# Designing a minibinder against an excisionase

The target is an excisionase from Bacilli.

Target sequence: MTVRPWLSKEQFMKKYAKSDSTYAKRTEELRKHPIYSEAYIAPTTQEVWIDESIYQEFLIWKHQNKFK

Starting binder sequence: SSEEEEEEEEEFKKERDMVIKNMDSFKRIVRSRKEDAIELGKKDGKLSKELLKLLKSMEKLIKKLEKGKITKKEYKELRSLRQEFNVLLLKAQ

Computed backbone of the complex, before any changes:
Amino acid sequence: MTVRPWLSKEQFMKKYAKSDSTYAKRTEELRKHPIYSEAYIAPTTQEVWIDESIYQEFLIWKHQNKFK
Amino acid sequence: SSEEEEEEEEEFKKERDMVIKNMDSFKRIVRSRKEDAIELGKKDGKLSKELLKLLKSMEKLIKKLEKGKITKKEYKELRSLRQEFNVLLLKAQ
């Protein structure tokens, strides 16, 4: 089993956020979650990586909880 | 101020309770990270051992969390350990 690649900001935006504004919104949502914020790995403010598999779990969680 | 401390305590309890309610998902993510650290050992055994030490510390705190016995300080420590682990794992890739 190979290590799963994490997405750069550019790669994440191509799939999940067509604008910087949407990217900022979606990563802010992700970072606030006590479990799924694990997908957001930022060694510096300029270097961000996103674990796509955890991000997809977050999207499922959001769908299941959207009416709260 | 005491209002700020009360708000922090409420936020901690809210986060703690959400993680406990979703413990299976939380444990699955931790297990996936453990597998990544073990796989890294094929390339960098020293770093893999370092990562697994962090995981061991995390697992002690996760047991307290699951039992509802984790303190706010210990919860912050758990978050810090997870961040440190992920940054180290990233740098190894």
């Amino acid at each position: 089993m190979t290590v799963r690649p994490w997405l750069s900001k550019e790669q994440f935006m191509k799939k999940y956020a067509k604008s910087d504004s949407t990217y900022a919104k979606r990563t802010e949502e992700l970072r606030k979650h006590p479990i799924y914020s694990e997908a957001y790995i930022a060694p510096t403010t300029q270097e961000v990586w996103i674990d796509e598999s955890i991000y997809q779990e977050f999207l499922i969680w959001k769908h299941q909880n959207k009416f709260k | 101020s005491s209002e700020e401390e009360e708000e922090e305590e409420e936020e901690f309890k809210k986060e703690r309770d959400m993680v406990i309610k979703n413990m299976d998902s939380f444990k699955r993510i931790v297990r996936s990270r453990k597998e990544d650290a073990i796989e890294l050992g094929k390339k960098d055994g020293k770093l893999s051992k370092e990562l697994l030490k962090l995981l061991k510390s995390m697992e002690k705190l996760i047991k307290k969390l699951e039992k509802g016995k984790i303190t706010k300080k210990e919860y912050k420590e758990l978050r810090s350990l997870r961040q440190e682990f992920n940054v180290l794992l990233l740098k190894a890739q």

All structures and binding effects described here come from computation, and none has been measured in a laboratory.

## Around target Trp6 and Glu38

What happens when the starting binder takes Glu39Leu, Arg82Leu and Leu90Phe?

Prediction: The variant ranks worse. On helix 3, Leu82 still rests against target Glu38 but cannot form arginine's salt bridge, although binder Arg79 picks one up. Phe90 trades target Ile41 for Glu47, and position 39 on helix 1 only grazes the target. The lost charge and the bulkier ring are both plausible causes.

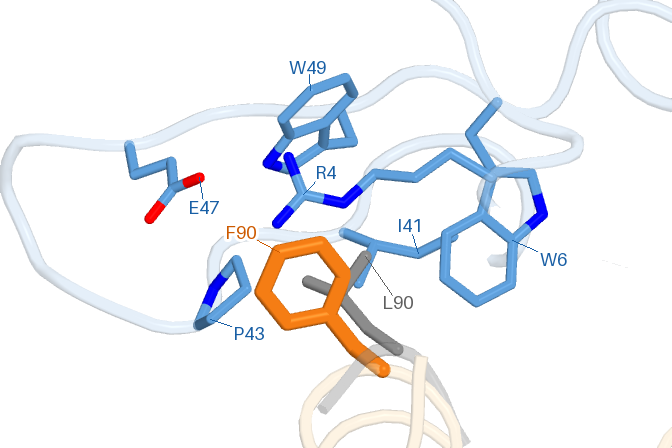
Leu90Phe beside target Trp6, Ile41, Pro43 and Trp49, with the old side chain gray, the new one orange and target residues blue. The close-ups each come from a single predicted structure, whose polar contacts are dashed; some don't hold up in repeat predictions, and the text doesn't count them.

What does Met58Arg do on helix 2?

Prediction: It is expected to enhance affinity, and the variant becomes the current lead. Methionine makes no lasting contact, whereas arginine forms a salt bridge with target Glu38. Binder Arg82 also gains a hydrogen bond to target Ser37. A long, positive side chain seems well matched to the glutamate.

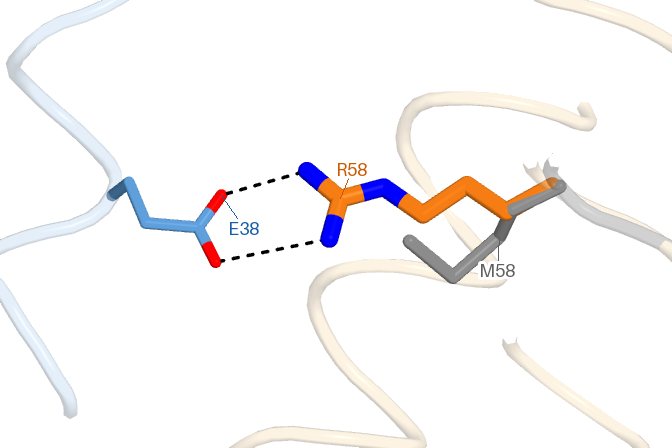
Met58Arg with target Glu38.

How do Phe26Tyr, Arg33Pro and Asn86Thr fare together?

Prediction: Predicted affinity decreases sharply. Tyr26 keeps its contact with target Ile35, but Pro33 gives up salt bridges to target Glu38 and Asp51, and Thr86 loses a hydrogen bond to Glu38. Proline may also distort helix 1, since it lacks the backbone NH needed for helical hydrogen bonding.

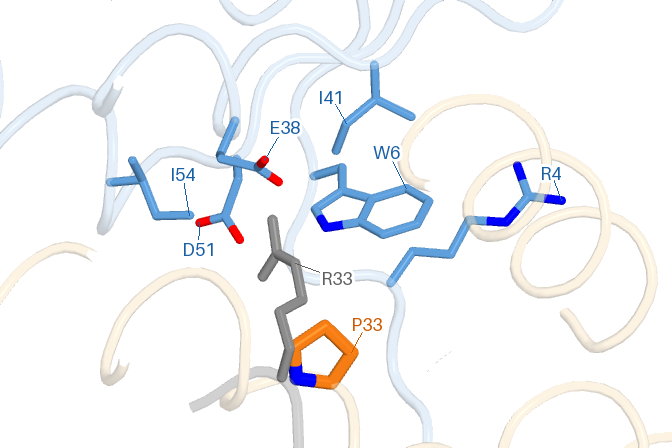
Arg33Pro with target Arg4, Glu38 and Asp51.

What follows from Arg79Asn and Leu90Tyr on helix 3?

Prediction: The variant is expected to be a weaker binder. Asn79 loses arginine's hydrogen bond to the backbone of target Pro34. Tyr90 gains one to target Glu47 but, like phenylalanine, leaves Ile41. An aromatic ring may fit less well than leucine, though neither has been tried alone.

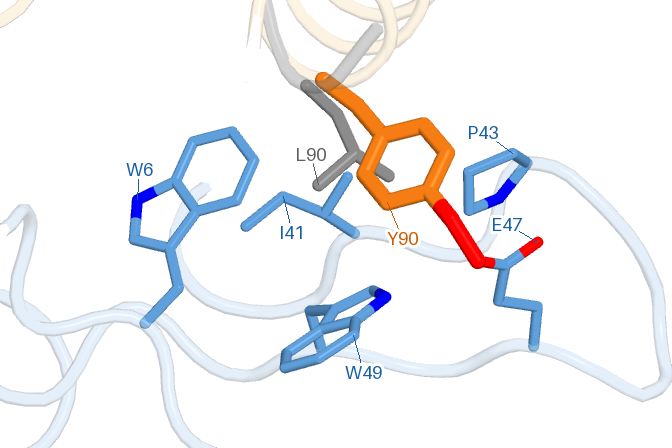
Leu90Tyr with target Trp6, Ile41, Glu47 and Trp49.

## Along binder helices 1 and 3

How does the current lead respond to Met18Leu, Val19Ala and Gln83Asn?

Prediction: The combination is predicted to be advantageous and is carried forward. On helix 1, Leu18 reaches target His33 and Trp61 as well as Pro34, while the smaller Ala19 keeps contact with target Pro34 and Ile35. Binder Asn22 gains a hydrogen bond to Trp61, and Asn83 has no stable contact. Closer packing along helix 1 may explain the shared gain.

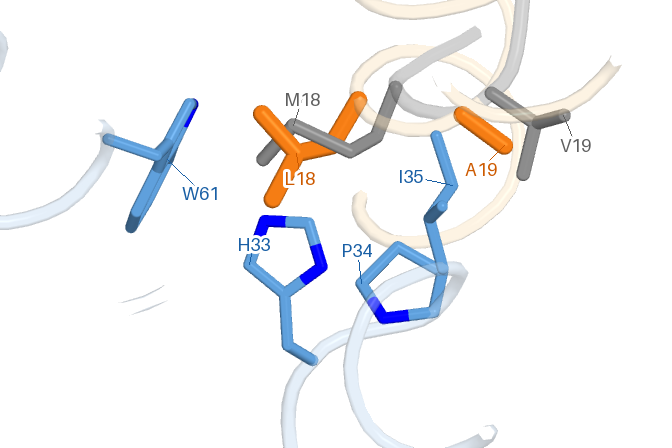
Met18Leu and Val19Ala with target His33, Pro34, Ile35 and Trp61.

What is the effect of Arg82Glu with Leu89Phe?

Prediction: The variant ranks far worse, and its placement on the target is too uncertain to read contacts from. In the current lead, Arg82 touches target Ser37 and Glu38, and Leu89 lies against target Trp6. A negative charge could repel Glu38, and a larger ring could crowd Trp6.

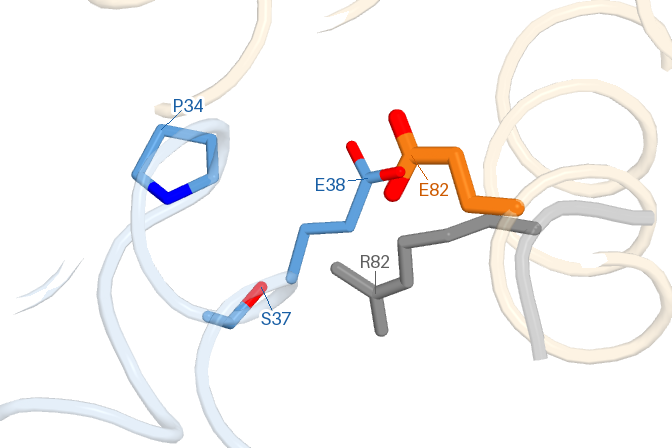
Arg82Glu with target Pro34, Ser37 and Glu38.

Where do Arg28Gln, Arg58Lys and Leu90Val leave the binder?

Prediction: They are expected to reduce affinity greatly. Neutral Gln28 loses the salt bridge to target Glu57, and the shorter Val90 keeps target Trp6 and Pro43 but no longer reaches Arg4, Ile41 or Trp49. Lys58 preserves its bridge to target Glu38, while binder Arg33 loses its own. Weaker charge pairing and thinner packing may both contribute.

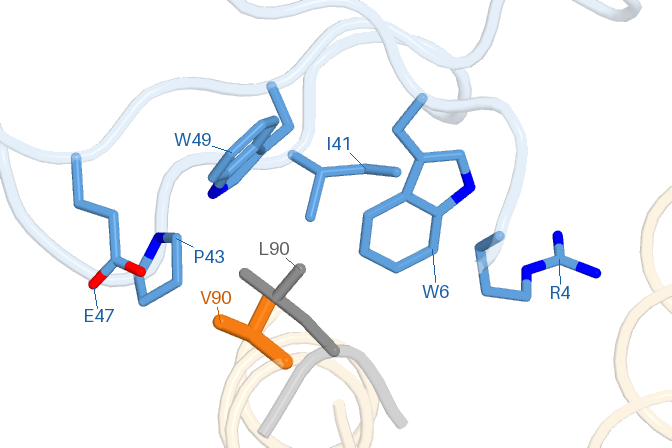
Leu90Val with target Trp6, Ile41, Pro43 and Trp49.

What comes of Ile29Leu and Leu47Ala?

Prediction: Predicted affinity decreases. Leu29 still meets target Tyr36 and Ile54 but shifts from Glu38 toward Ile35, which binder Ala19 stops touching. Isoleucine's branching may fit this spot better. Position 47 on helix 2 has no regular target contact, though shrinking it could affect the binder's own fold.

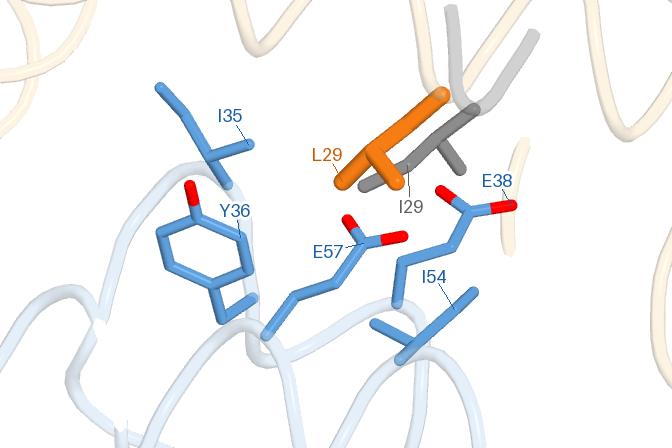
Ile29Leu with target Ile35, Tyr36, Glu38 and Ile54.

How do Asp36Glu, Tyr75Phe and Arg79Glu compare with the current lead?

Prediction: They are predicted to be tolerated, with no gain, and are not kept. Binder positions 75 and 79 only skim the target around Pro34, so little seems at stake even when a charge is reversed. Binder Glu36 approaches the similarly charged target Asp51 without an evident net cost.

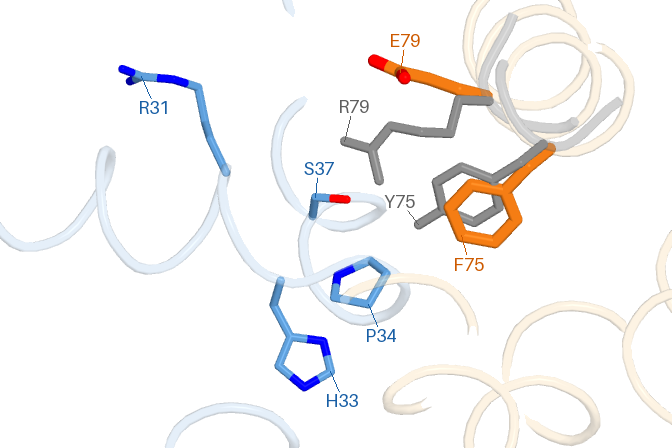
Arg79Glu and Tyr75Phe with target Arg31, His33, Pro34 and Ser37.

What do Glu15Leu and Asn86Trp bring?

Prediction: This variant ranks worse. Leu15 stays against target Pro34, and Trp86 adds target Trp6 to its contact with Ile41. However, binder Arg33 loses its salt bridge to target Glu38 as binder Arg82 gains one. The bulky ring may disturb this charged cluster.

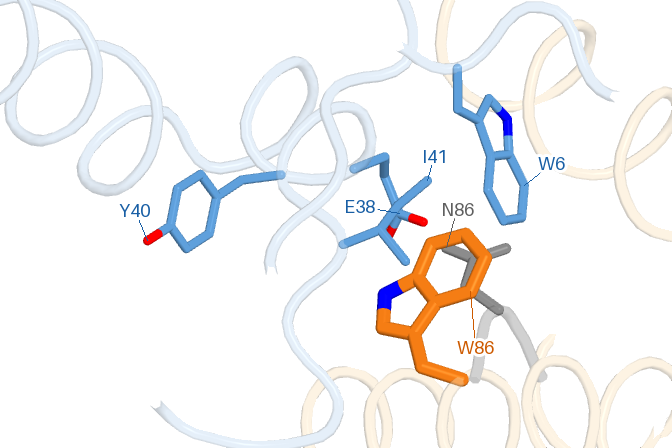
Asn86Trp with target Trp6, Glu38 and Ile41.

## Near target Pro34 and Ile35

What happens with Asn22Met and Phe26Leu on helix 1?

Prediction: Predicted affinity increases, making this the current lead. Met22 exchanges a hydrogen bond to target Trp61 for packing against His33, Ile35, Tyr36 and Trp61. Leu26 retains target Ile35, while binder Ala19 loses its contacts. Flexible, nonpolar methionine plausibly suits this largely aromatic patch, although the pair shares the credit.

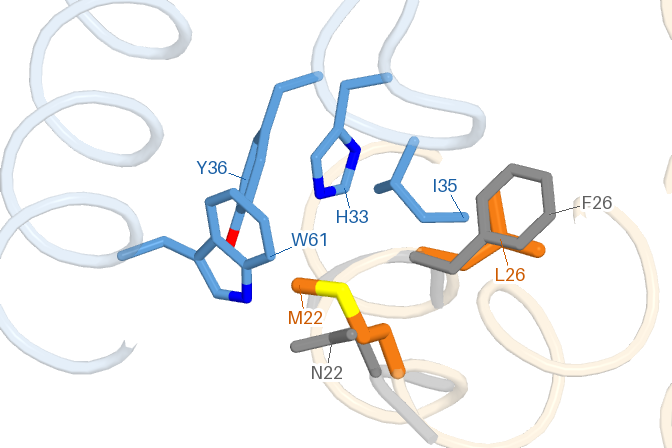
Asn22Met and Phe26Leu with target His33, Ile35, Tyr36 and Trp61.

What about Glu4Lys and Glu15Asn, earlier in the same helix?

Prediction: The ranking hardly moves, and the current lead stays. Binder position 4 does not engage the target with either charge. Asn15 settles against target Pro34, while binder Arg82 loses its hydrogen bond to that residue's backbone, changes that may be minor or may cancel.

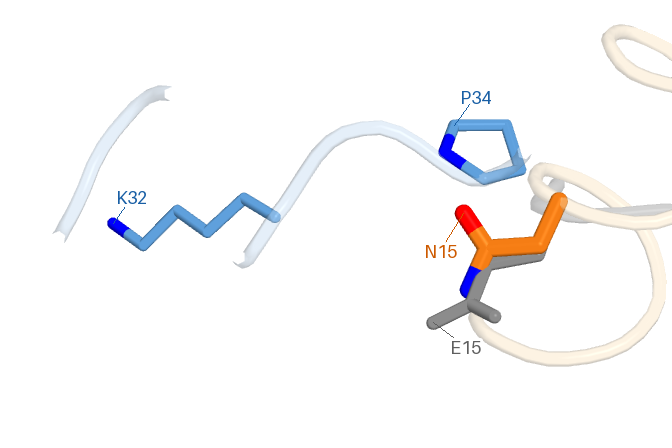
Glu15Asn with target Lys32 and Pro34.

## Polar positions across the binder

What does Arg58Ile do by itself?

Prediction: It is predicted to be severely damaging. Isoleucine cannot form the salt bridge to target Glu38, and hydrogen bonds from binder Ser25 to target Tyr36 and from binder Arg82 to target Ser37 also disappear. Arg82 pairs with Glu38 instead, apparently without compensating. Together with Met58Arg, this argues for a positive charge here.

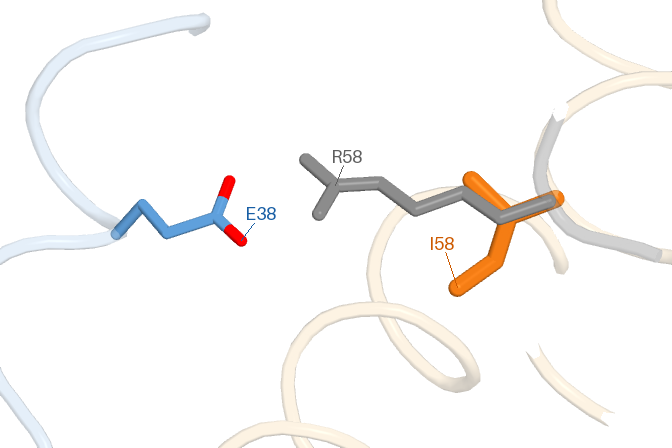
Arg58Ile with target Glu38.

How does the set Glu15Asn, Ser32Lys and Lys43Arg perform?

Prediction: Affinity is expected to stay about level, so the set is not adopted. Lys32 gives up serine's hydrogen bond to target Arg4 and merely brushes target Ser53, suggesting that this bond is dispensable. Asn15 again meets target Pro34, and Arg43 stays out of the interface.

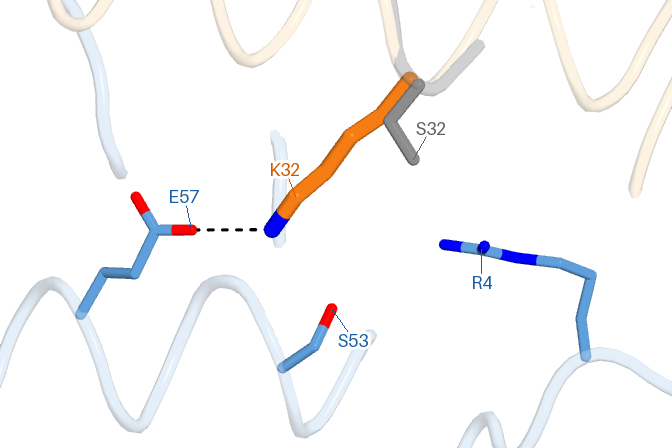
Ser32Lys with target Arg4, Ser53 and Glu57.

What is the result of Arg33Tyr on helix 1?

Prediction: The variant is expected to be a much weaker binder. Tyrosine lies against target Arg4 and Trp6 and hydrogen-bonds to Asp51, but arginine's salt bridges to target Glu38 and Asp51 vanish. Binder Ser25 and Ile29 also lose target Tyr36. Charge pairing appears to outweigh both the new packing and relief from the nearby positive Arg4.

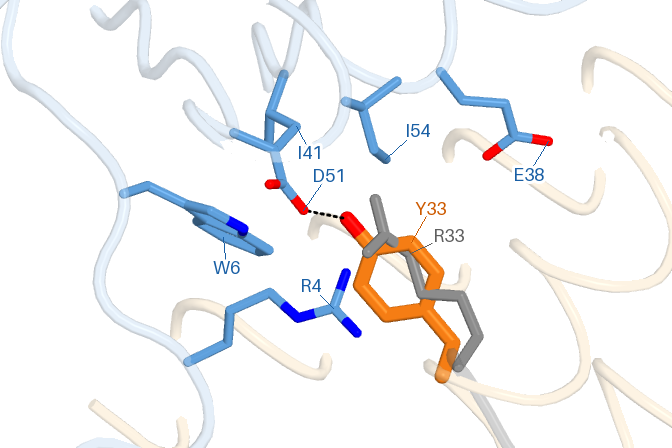
Arg33Tyr with target Arg4, Trp6, Glu38 and Asp51.

How does Lys72Gln on helix 3 affect the design?

Prediction: It ranks about the same and is not kept. Neither side chain makes sustained contact with the target, which probably explains the indifference. Binder Arg82 again loses its backbone hydrogen bond to target Pro34, so that bond seems to matter little.

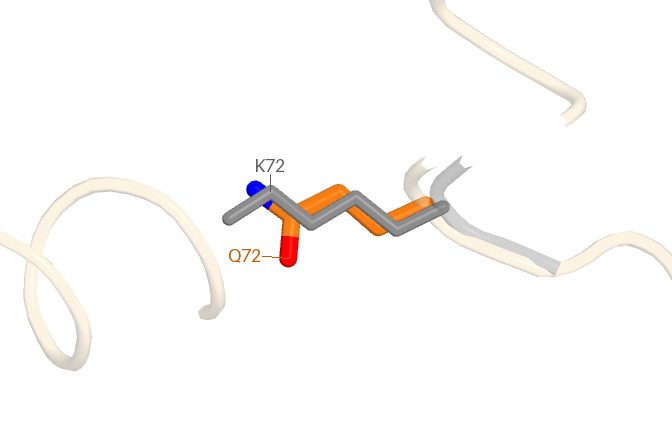
Lys72Gln, with no target residue close enough to be drawn.

## Around target Tyr36 and Arg4

What follows from pairing Ser25Ala with Gln93Glu?

Prediction: The pair ranks far worse and yields no reliable model of the complex. Alanine removes the hydroxyl that bonds to target Tyr36, while glutamate adds negative charge at the binder's tail, where glutamine only grazes target Trp6. This variant alone cannot separate the two effects.

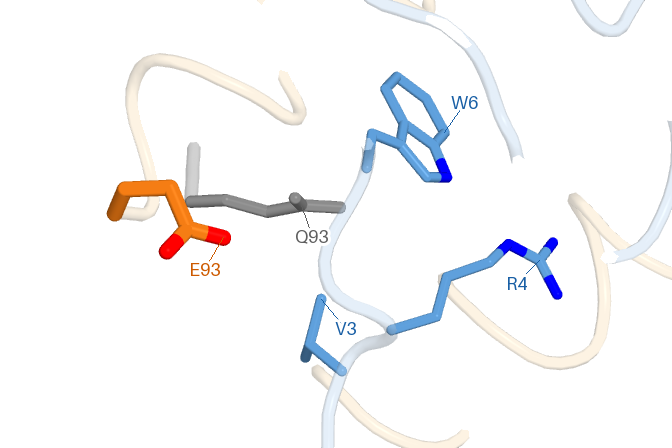
Gln93Glu, with the variant overlaid on the earlier design's pose, near target Val3, Arg4 and Trp6.

How do Met22Gln, Ile29Leu and Ser32Lys act together?

Prediction: They are expected to reduce affinity. Polar Gln22 only skims the patch that methionine covers, Leu29 loses target Tyr36 and Glu38, and binder Asn86 loses its hydrogen bond to Glu38. Lys32 gains a salt bridge to target Asp51. Because Ser32Lys is tolerated in another combination, poorer packing at positions 22 and 29 is the likelier cause.

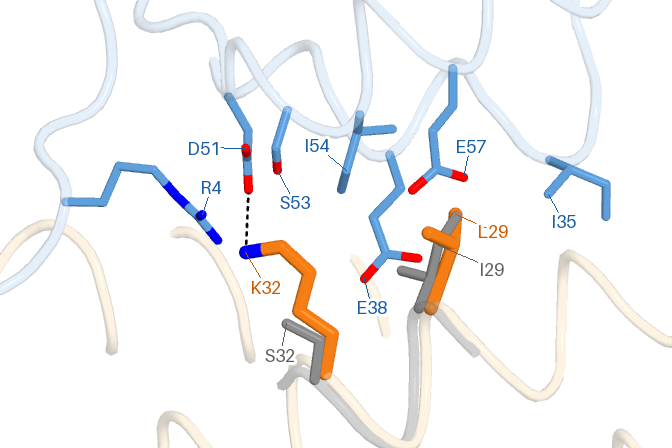
Ile29Leu and Ser32Lys with target Ile35, Glu38, Asp51 and Ile54.

What does Ser25Ala do alone?

Prediction: It is predicted to be tolerated, and the current lead stays. The hydrogen bond to target Tyr36 gives way to a glancing contact at no clear cost. This points to Gln93Glu, alone or in combination, as the source of that pair's large drop, though the known contacts do not explain why.

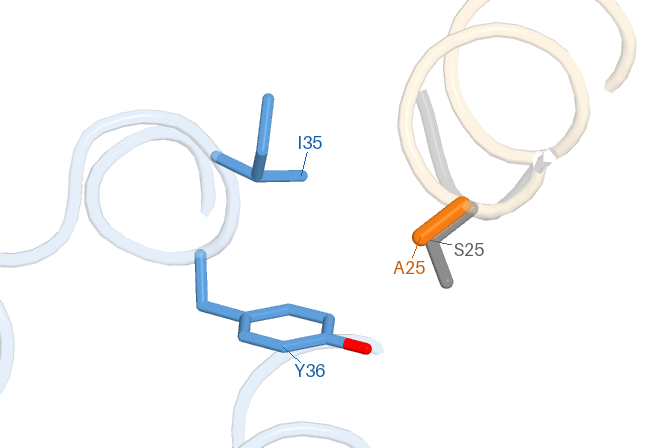
Ser25Ala with target Ile35 and Tyr36.

## The interface as a whole

The best design carries Met18Leu, Val19Ala, Asn22Met, Phe26Leu, Met58Arg and Gln83Asn. It ranks far better than the starting binder, and its interface is predicted with confidence.

Final binder sequence: SSEEEEEEEEEFKKERDLAIKMMDSLKRIVRSRKEDAIELGKKDGKLSKELLKLLKSREKLIKKLEKGKITKKEYKELRSLRNEFNVLLLKAQ

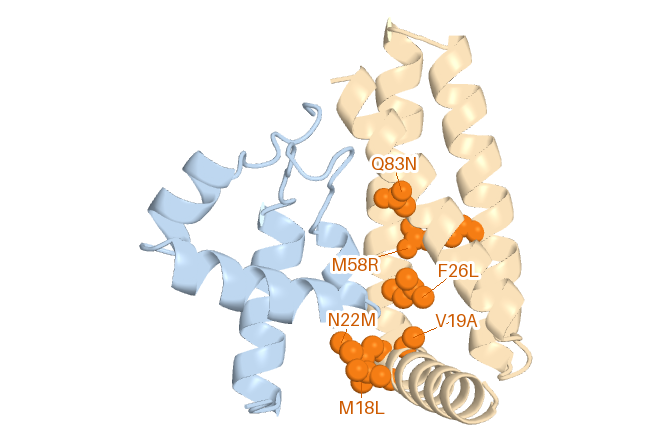
The final complex, with the target pale blue, the binder pale orange and side chains that differ from the start as orange spheres.

The predictions most clearly favor positive charge around target Glu38 and Asp51, supplied by binder Arg33 and Arg58. Replacing either alone with an uncharged residue is very costly. Combined substitutions give weaker support for keeping binder Arg82 and Asn86 beside Glu38, and Arg28 opposite target Glu57.

They also favor medium-sized nonpolar side chains: binder Leu18, Met22, Leu26 and Ile29 along target His33 to Tyr36, Ile54 and Trp61, and binder Val87, Leu89 and Leu90 over target Trp6, Pro43 and Trp49. The hydrogen bonds from binder Ser25 and Ser32 appear optional, and binder positions 4, 15, 43, 72, 75 and 79 accept some change.

On the evidence of combined substitutions, the predictions favor avoiding proline at binder position 33, glutamate at 82 or 93, glutamine at 22, leucine at 29, aromatic rings at 86, 89 or 90, and a shorter side chain at 90.